# Side-chain swaps in an antibody Fv against ferredoxin

The target was ferredoxin, a small iron–sulfur electron carrier. Every structure and binding effect here was predicted by evaluating modelled interfaces, and none was measured.

Target sequence: MEQNFNVTIRLNGKTQTFSCSSDQTIISGAESAGIELPSSCCAGLCTTCAARLSEGKIDQPDAMGIKPELQDEGYVLLCVAYPRSDLSIEAGQEDALYEAQFGQYQK

Starting design: VH: QVQLQQSGPEVVKPGASVKMSCKASGYTFTSFWMHWVRQKPGQGLDWIGYINPRRGTADYDEKFKGKATLTSDTSTSTAYMELSSLRSEDTAVYYCARAGSFYDDDFGLVYWGQGTLVTVSS VL: DIVMTQSPDSLAVSLGERVTMNCKSSQSVATFSGKYYKLAWYQQKPGQSPKLLIYWASIRASGVPDRFSGSGSGTDFTLTISSVQAEDVAVYYCQQFHSGITFGGGTKLEIK

The two are predicted to dock like this:
Amino acid sequence: MEQNFNVTIRLNGKTQTFSCSSDQTIISGAESAGIELPSSCCAGLCTTCAARLSEGKIDQPDAMGIKPELQDEGYVLLCVAYPRSDLSIEAGQEDALYEAQFGQYQK
Amino acid sequence: QVQLQQSGPEVVKPGASVKMSCKASGYTFTSFWMHWVRQKPGQGLDWIGYINPRRGTADYDEKFKGKATLTSDTSTSTAYMELSSLRSEDTAVYYCARAGSFYDDDFGLVYWGQGTLVTVSS
Amino acid sequence: DIVMTQSPDSLAVSLGERVTMNCKSSQSVATFSGKYYKLAWYQQKPGQSPKLLIYWASIRASGVPDRFSGSGSGTDFTLTISSVQAEDVAVYYCQQFHSGITFGGGTKLEIK
Repeated sequence: MEQNFNVTIRLNGKTQTFSCSSDQTIISGAESAGIELPSSCCAGLCTTCAARLSEGKIDQPDAMGIKPELQDEGYVLLCVAYPRSDLSIEAGQEDALYEAQFGQYQK
Repeated sequence: QVQLQQSGPEVVKPGASVKMSCKASGYTFTSFWMHWVRQKPGQGLDWIGYINPRRGTADYDEKFKGKATLTSDTSTSTAYMELSSLRSEDTAVYYCARAGSFYDDDFGLVYWGQGTLVTVSS
Repeated sequence: DIVMTQSPDSLAVSLGERVTMNCKSSQSVATFSGKYYKLAWYQQKPGQSPKLLIYWASIRASGVPDRFSGSGSGTDFTLTISSVQAEDVAVYYCQQFHSGITFGGGTKLEIK
């Protein structure tokens, strides 16, 4: 069943809100609203669209670029994530995700 | 243990089609996308595309659109690639490959099938 | 599309020599901040499937010996083998995963 949710996105100090269907990805909803978010591919190996969820619930069964425990901490790949409630999201979190997942392999 | 077992070699005539398989084991098939890569004799690697088995959706590199068709069967954990209108330049080894997960601690195309040789001869 | 160009096409070295090979992308493969690079290296030994060696430009994959290292920034990347061994005879491919997936043309390593 399709529902629409309000998504609040912060990127580079700018806050924007748009409506997103439960049947579309968050990136797709942002594009439909004329909001540009970091995104470059959907091949399952890209983390360009990484974000951090501060409020709400999502479903991202295709988010193979994020460890399950980091998904539990609120990391989201906006290109494969679907809203399941109204959301508050901090976009542009690719480096933060990298540090959380791979920082132990860098000194 | 993740294993990708590909179907055996094929010898076909120009203009024919071939459908090859990649049977996955050792992991949850629907949780990972399956990639396909071509390697012509003595040449490098060409990414063909991927399939998302959970959604049944595929996407392709531009040069393989209309040539390759990717499908899967979740009940048998098997990915398929069909190549159509084969020509001699389609002679190659075709690999399936799966990305690693964070359970595997690697990021990239970690698991590869053994390859399926397709020979197109007149 | 991002084109990956490798050099040299081939090289032959003596056992124990240090080897470098290069990969150049036609455009940036960096994260938005520019800190990290979406580049991988693969090894393909004769008659075998490719094997992942390096990801994120510099992280060694599991089971890869310490003699293999990756480096680079921007559009220019290097794979180094600090002391070549007989089992390192292979073709080496770089691969970007920033926008789609493309492989370089490969560098063939042989032992003199």

The starting Fv had no position on the target that the model could place with confidence. Each variant was built on the parent, the best design up to that point, and compared with it. Numbering is sequential along each chain. Binder residues are marked VH or VL, and unmarked residues belong to the target.

## 1. VH F102L and VL Y55R

Two aromatics were replaced, one in CDR-H3 and one in the VL framework, neither with contacts that could be assigned. The modelled interaction got weaker. The pose remained uncertain, so contacts could not explain why.

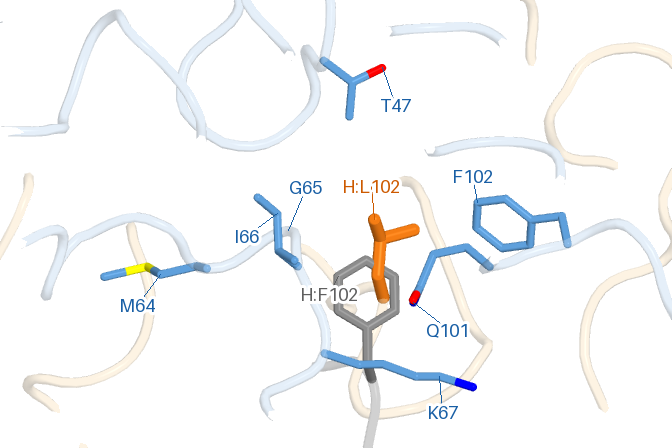
VH F102L near target M64, I66 and K67, with the old side chain gray, the new one orange and target residues blue. Each close-up shows one of several predicted models, with close polar atoms joined by dashes; a bond that most other predictions lack is treated as absent in the text.

## 2. VL T31S and VL Y36R

Both swaps fell in CDR-L1, whose contacts were undefined. This variant underperformed in silico. It too lacked a reliable pose, leaving the cause unknown.

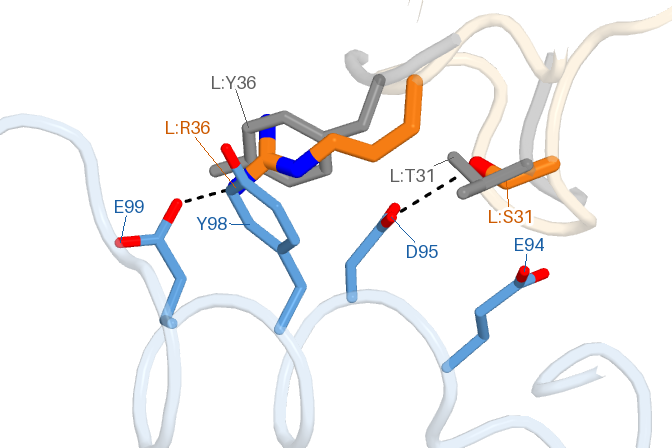
VL T31S and VL Y36R with target E94, D95, Y98 and E99.

## 3. VL F32Y

This swap added a hydroxyl to a CDR-L1 ring with no established partners. The modelled interaction got stronger, and the variant became the parent.

A confident pose emerged. VL Y32 packed against L11 and P38, hydrogen-bonded to N12 and made a backbone hydrogen bond with E94. Tyrosine probably suited this mixed patch by offering both a nonpolar face and a polar tip.

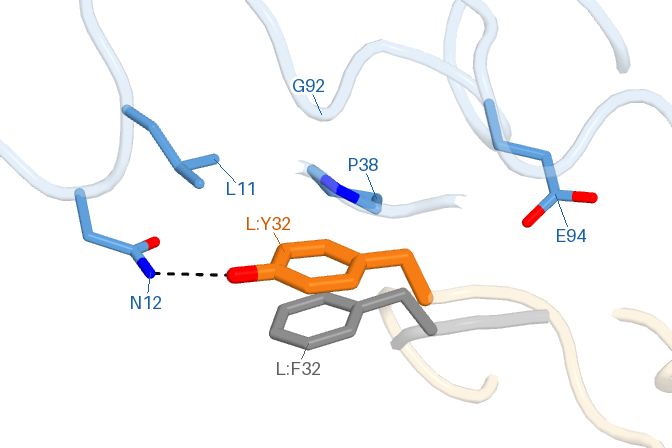
VL F32Y with target L11, N12, P38 and E94.

## 4. VH Y50W

In CDR-H2, VH Y50 lay against C42 and A43 and hydrogen-bonded to the C42 backbone. With tryptophan there, the model rated the design far less likely to bind. The pose became uncertain, perhaps because the larger ring, lacking the hydroxyl, fitted poorly against this loop.

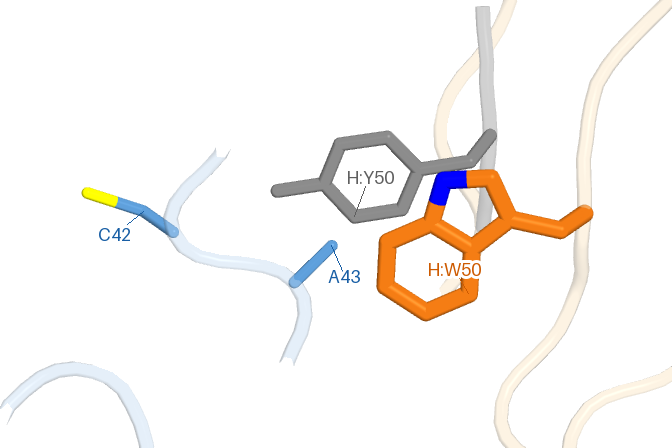
VH Y50W beside target C42 and A43.

## 5. VH N52S and VH L109M

VH N52 in CDR-H2 hydrogen-bonded to D62, while VH L109 in CDR-H3 rested on L45. The pair of swaps weakened the modelled interaction.

Both replacements kept those contacts, but three others disappeared: the VH H35 hydrogen bond to the A43 backbone, VH F102 packing on M64, and the VL K35 salt bridge with E99. A small shift across the interface may have been responsible.

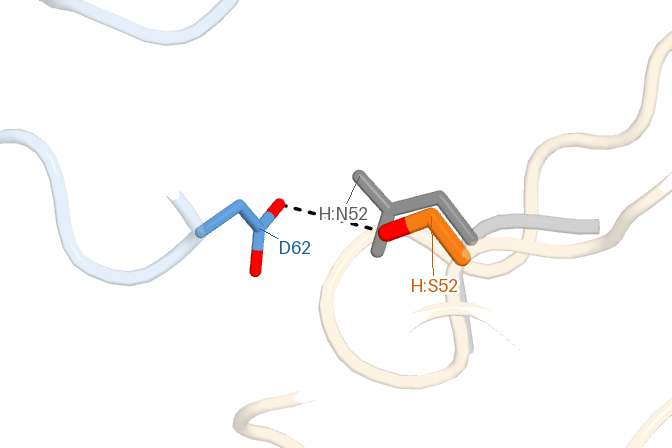
VH N52S beside target D62.

## 6. VH A99T and VL Y32F

VH A99 in CDR-H3 touched L45, and VL Y32 held its patch around L11, N12 and P38. The variant underperformed badly in silico and could no longer be placed reliably. Losing the hydroxyl was a plausible cause, given variant 3, but the branched threonine may also have contributed.

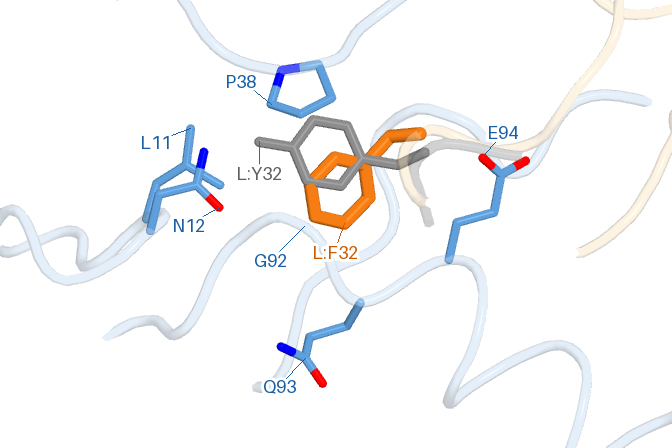
VL Y32F with target L11, N12, P38 and E94.

## 7. VL Y55P and VL S58I

Framework residue VL Y55 leaned on target F102, and VL S58 in CDR-L2 grazed Q106. The modelled interaction became much weaker, with no dependable pose. Proline might have removed aromatic packing or distorted the backbone, though the two swaps were not separated.

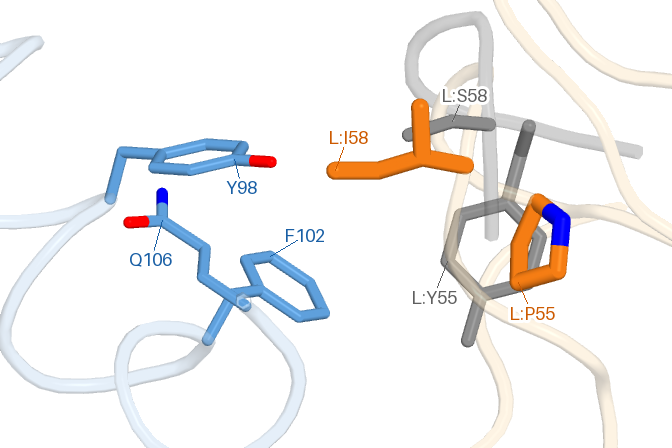
VL Y55P and VL S58I with target Y98, F102 and Q106.

## 8. VH S31K and VL K35Y

VH S31 in CDR-H1 only brushed M64. VL K35 in CDR-L1 lay against D95 and formed a salt bridge with E99. By the model, the variant was more likely to bind, and both swaps were carried forward.

VH K31 still only brushed M64. VL Y35 kept the D95 packing and added a backbone hydrogen bond there, while the salt bridge and the VH F102 contact with M64 were lost. Better seating of CDR-L1 may have outweighed those losses, but neither swap was tested alone.

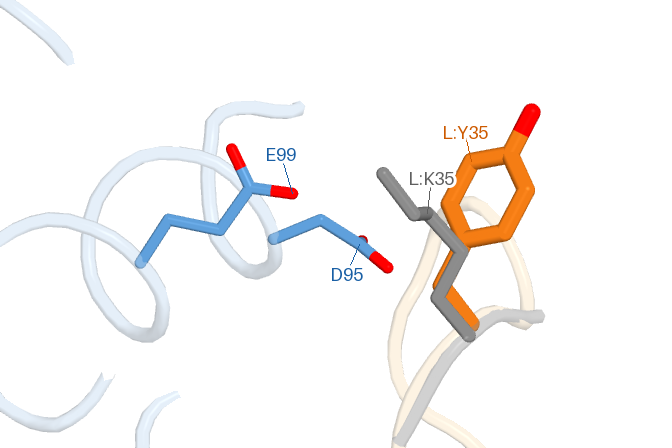
VL K35Y with target D95 and E99.

## 9. VL K38Y and VL Y55M

VL K38 in CDR-L1 hydrogen-bonded to T48 and formed a salt bridge with E94, and VL Y55 packed against target F102. Replacing both left the modelled interaction far weaker and the pose unresolved. A charge pair and an aromatic contact were removed together, so either could have mattered.

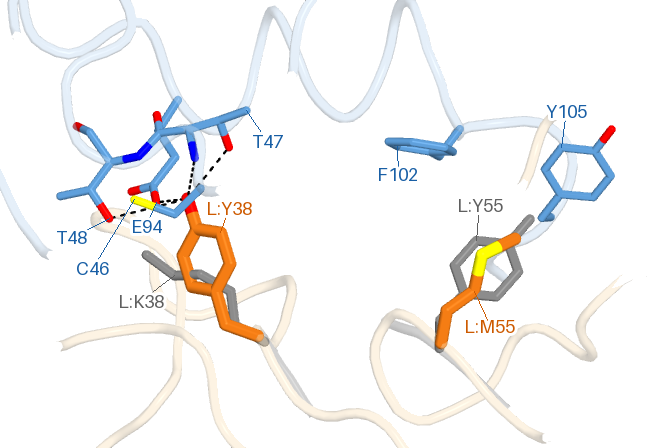
VL K38Y and VL Y55M with target T48, E94, F102 and Y105.

## 10. VH R55W and VL S33P

VH R55 in CDR-H2 hydrogen-bonded to Y82. VL S33 in CDR-L1 packed on D95 and hydrogen-bonded to it through both side chain and backbone. The variant underperformed its parent in silico.

VH W55 bonded to D62 instead. VL P33, with no hydroxyl or backbone NH, only packed on D95. VL Y32 gained backbone-to-backbone bonds with E94 and D95, but VL Y55 lost target F102. The gains apparently did not make up for the losses.

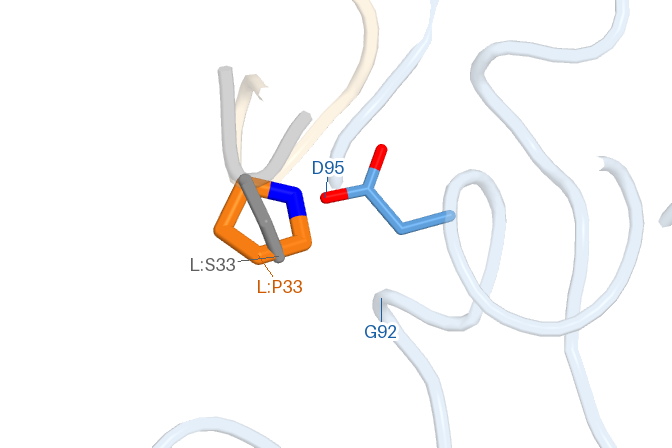
VL S33P with target G92 and D95.

## 11. VH K31I and VL I59W

VH K31 had only a marginal contact with M64, whereas VL I59 in CDR-L2 sat against target F102 and Y105. Binding became far less likely, by the model, and no clear pose remained. Tryptophan may have crowded those helical aromatics, although the VH swap could not be excluded.

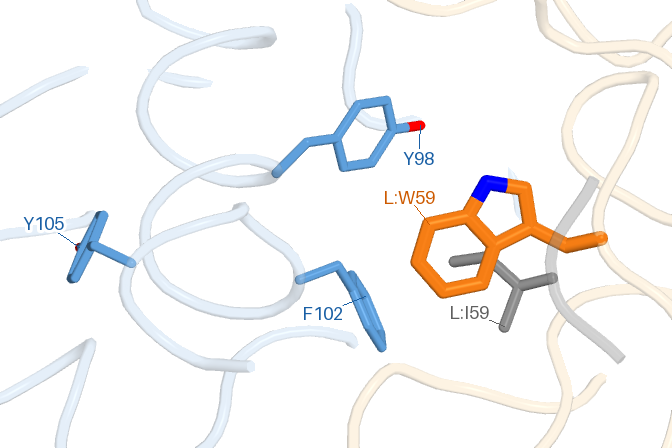
VL I59W with target Y98, F102 and Y105.

## 12. VL Y32G

This swap removed the side chain that contacted L11, P38, G92 and N12. The modelled interaction weakened. VL G32 merely skimmed E94 and D95, and VL Y35 lost its hold on D95, suggesting that the ring also steadied the rest of the loop.

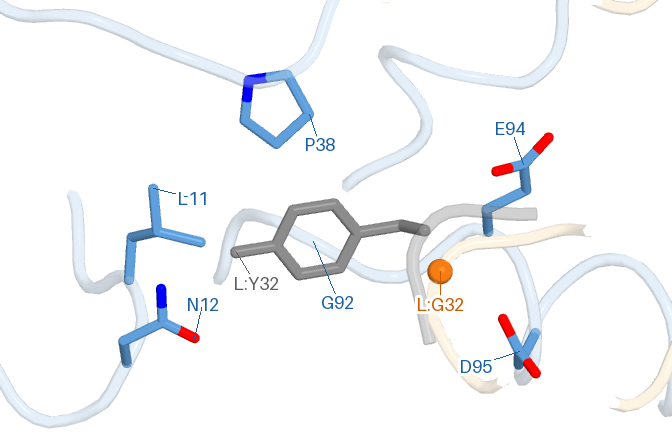
VL Y32G with target L11, N12, P38, G92, E94 and D95.

## 13. VL I101Y

VL I101 in CDR-L3 packed against L45. The tyrosine variant was less likely to bind, by the model.

VL Y101 hardly reached L45. VH W33 moved from G44 to L45, and VH H35 lost its packing and hydrogen bond with A43. The bulkier ring probably disturbed how this target loop sat between the chains.

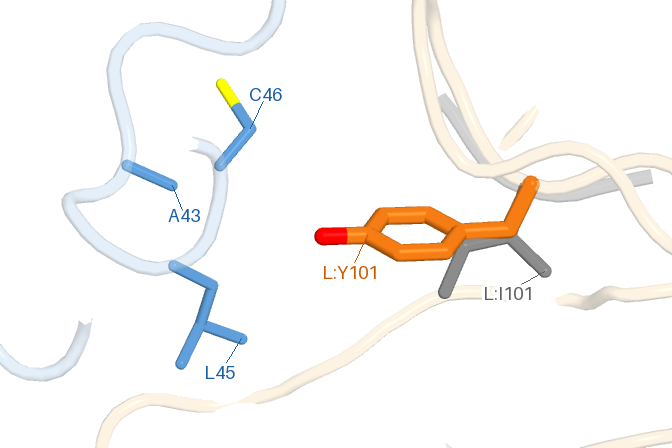
VL I101Y with target A43, L45 and C46.

## 14. VH F32S and VL S33R

VH F32 in CDR-H1 had no persistent target contact, while VL S33 packed on and hydrogen-bonded to D95. This variant outperformed in silico and became the parent.

VH S32 lightly touched M64. VL R33 kept the packing and backbone bond with D95, and traded the side-chain bond there for one to N12. Arginine's reach and positive charge may have suited this acidic area, though the gain could not be assigned to one swap.

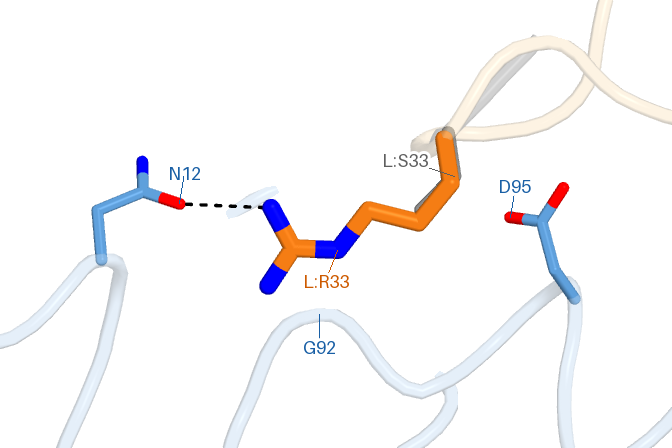
VL S33R with target N12, G92 and D95.

## 15. VH A99F

VH A99 made only slight contact with L45. Phenylalanine there gave a weaker modelled interaction.

The ring packed on L45 and VH F102 picked up I66, but VL F97 and VL I101 both lost L45. The larger side chain seemed to displace existing partners.

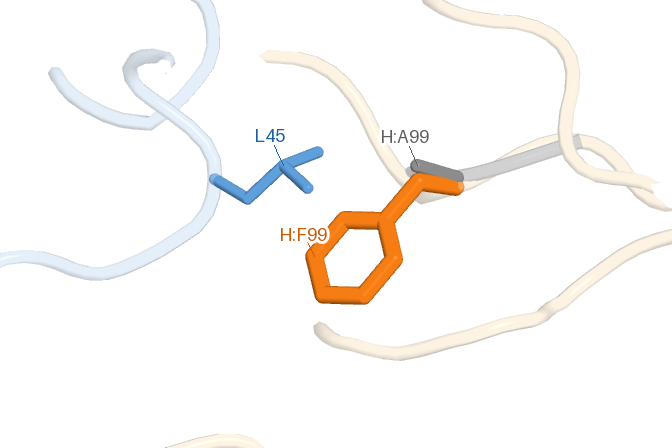
VH A99F beside target L45.

## 16. VH T30I

VH T30 in CDR-H1 sat at the fringe of M64. The modelled interaction was essentially unchanged, and the parent was kept.

VH I30 stayed just as peripheral, which probably explained its indifference. Elsewhere, VH F102 gained I66 and VL I59 lost Y98.

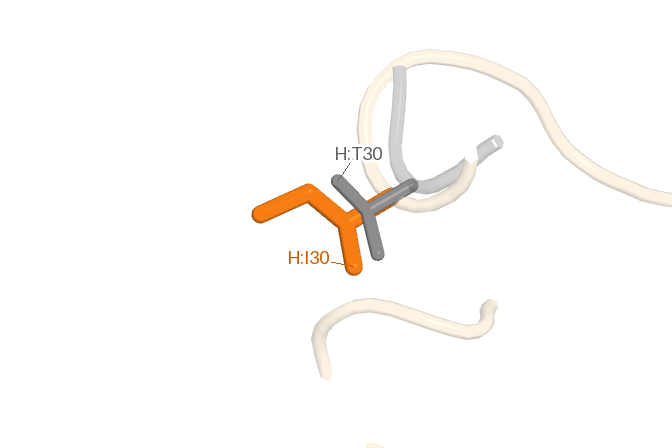
VH T30I, with no target residue close enough to be drawn.

## 17. VH W33L and VH F102Y

VH W33 in CDR-H1 covered A43 and G44. VH F102 packed against M64, K67 and P68, with a backbone-to-backbone hydrogen bond to M64. The variant performed about level with the parent in silico and was not adopted.

VH Y102 reproduced those contacts. VH L33 touched G44 and M64, VH W47 picked up A43, and VL I101 lost L45. The exchanges appeared to balance.

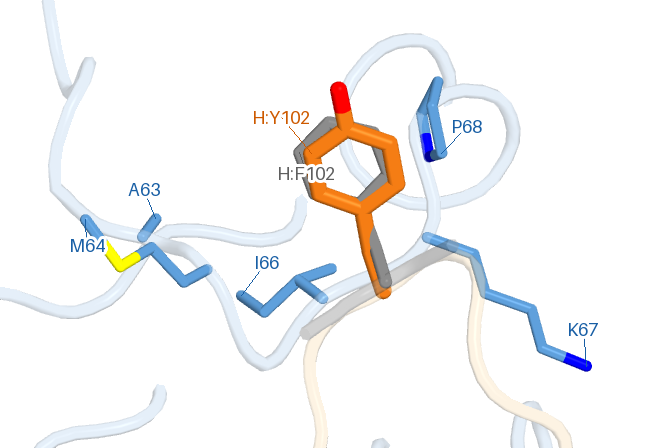
VH F102Y with target M64, K67 and P68.

## The best design

Variant 14 was the best overall, carrying VH S31K, VH F32S, VL F32Y, VL S33R and VL K35Y. Its modelled interaction was far stronger than the starting design's, and its pose was confident.

Final design: VH: QVQLQQSGPEVVKPGASVKMSCKASGYTFTKSWMHWVRQKPGQGLDWIGYINPRRGTADYDEKFKGKATLTSDTSTSTAYMELSSLRSEDTAVYYCARAGSFYDDDFGLVYWGQGTLVTVSS VL: DIVMTQSPDSLAVSLGERVTMNCKSSQSVATYRGYYYKLAWYQQKPGQSPKLLIYWASIRASGVPDRFSGSGSGTDFTLTISSVQAEDVAVYYCQQFHSGITFGGGTKLEIK

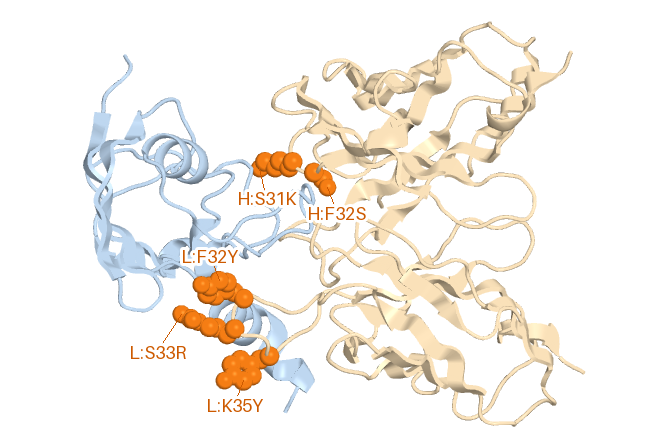
The final complex, target pale blue and binder pale orange, with side chains that differ from the start as orange spheres.

## What this target wants

The predictions favored a CDR-L1 fitted closely to N12, E94 and D95. The clearest preference was tyrosine at VL 32, whose ring and hydroxyl suited L11, P38 and N12. Around it, VL R33, VL G34 and VL Y35 made backbone hydrogen bonds with D95, VL K38 paired with E94, and VL Y36 bonded to E99.

At the A43–L45 loop, they favored snug packing without added bulk: VH Y50 against A43, a small VH A99, and VH F107, VH L109, VL F97 and VL I101 around L45. VH H35 supplied a hydrogen bond to the A43 backbone.

The helical aromatics Y98, F102 and Y105 took hydrophobic partners in VL Y55, VL W56 and VL I59. D62 took polar and positive ones in VH N52, VH R54 and VH R55, and an aromatic at VH 102 covered M64, K67 and P68.

The predictions argued against removing the VL 32 ring and against larger aromatics at VH 50, VH 99 or VL 101. Replacing VL K38, VL Y55 or VL I59 also looked risky, though those swaps were only tested in pairs.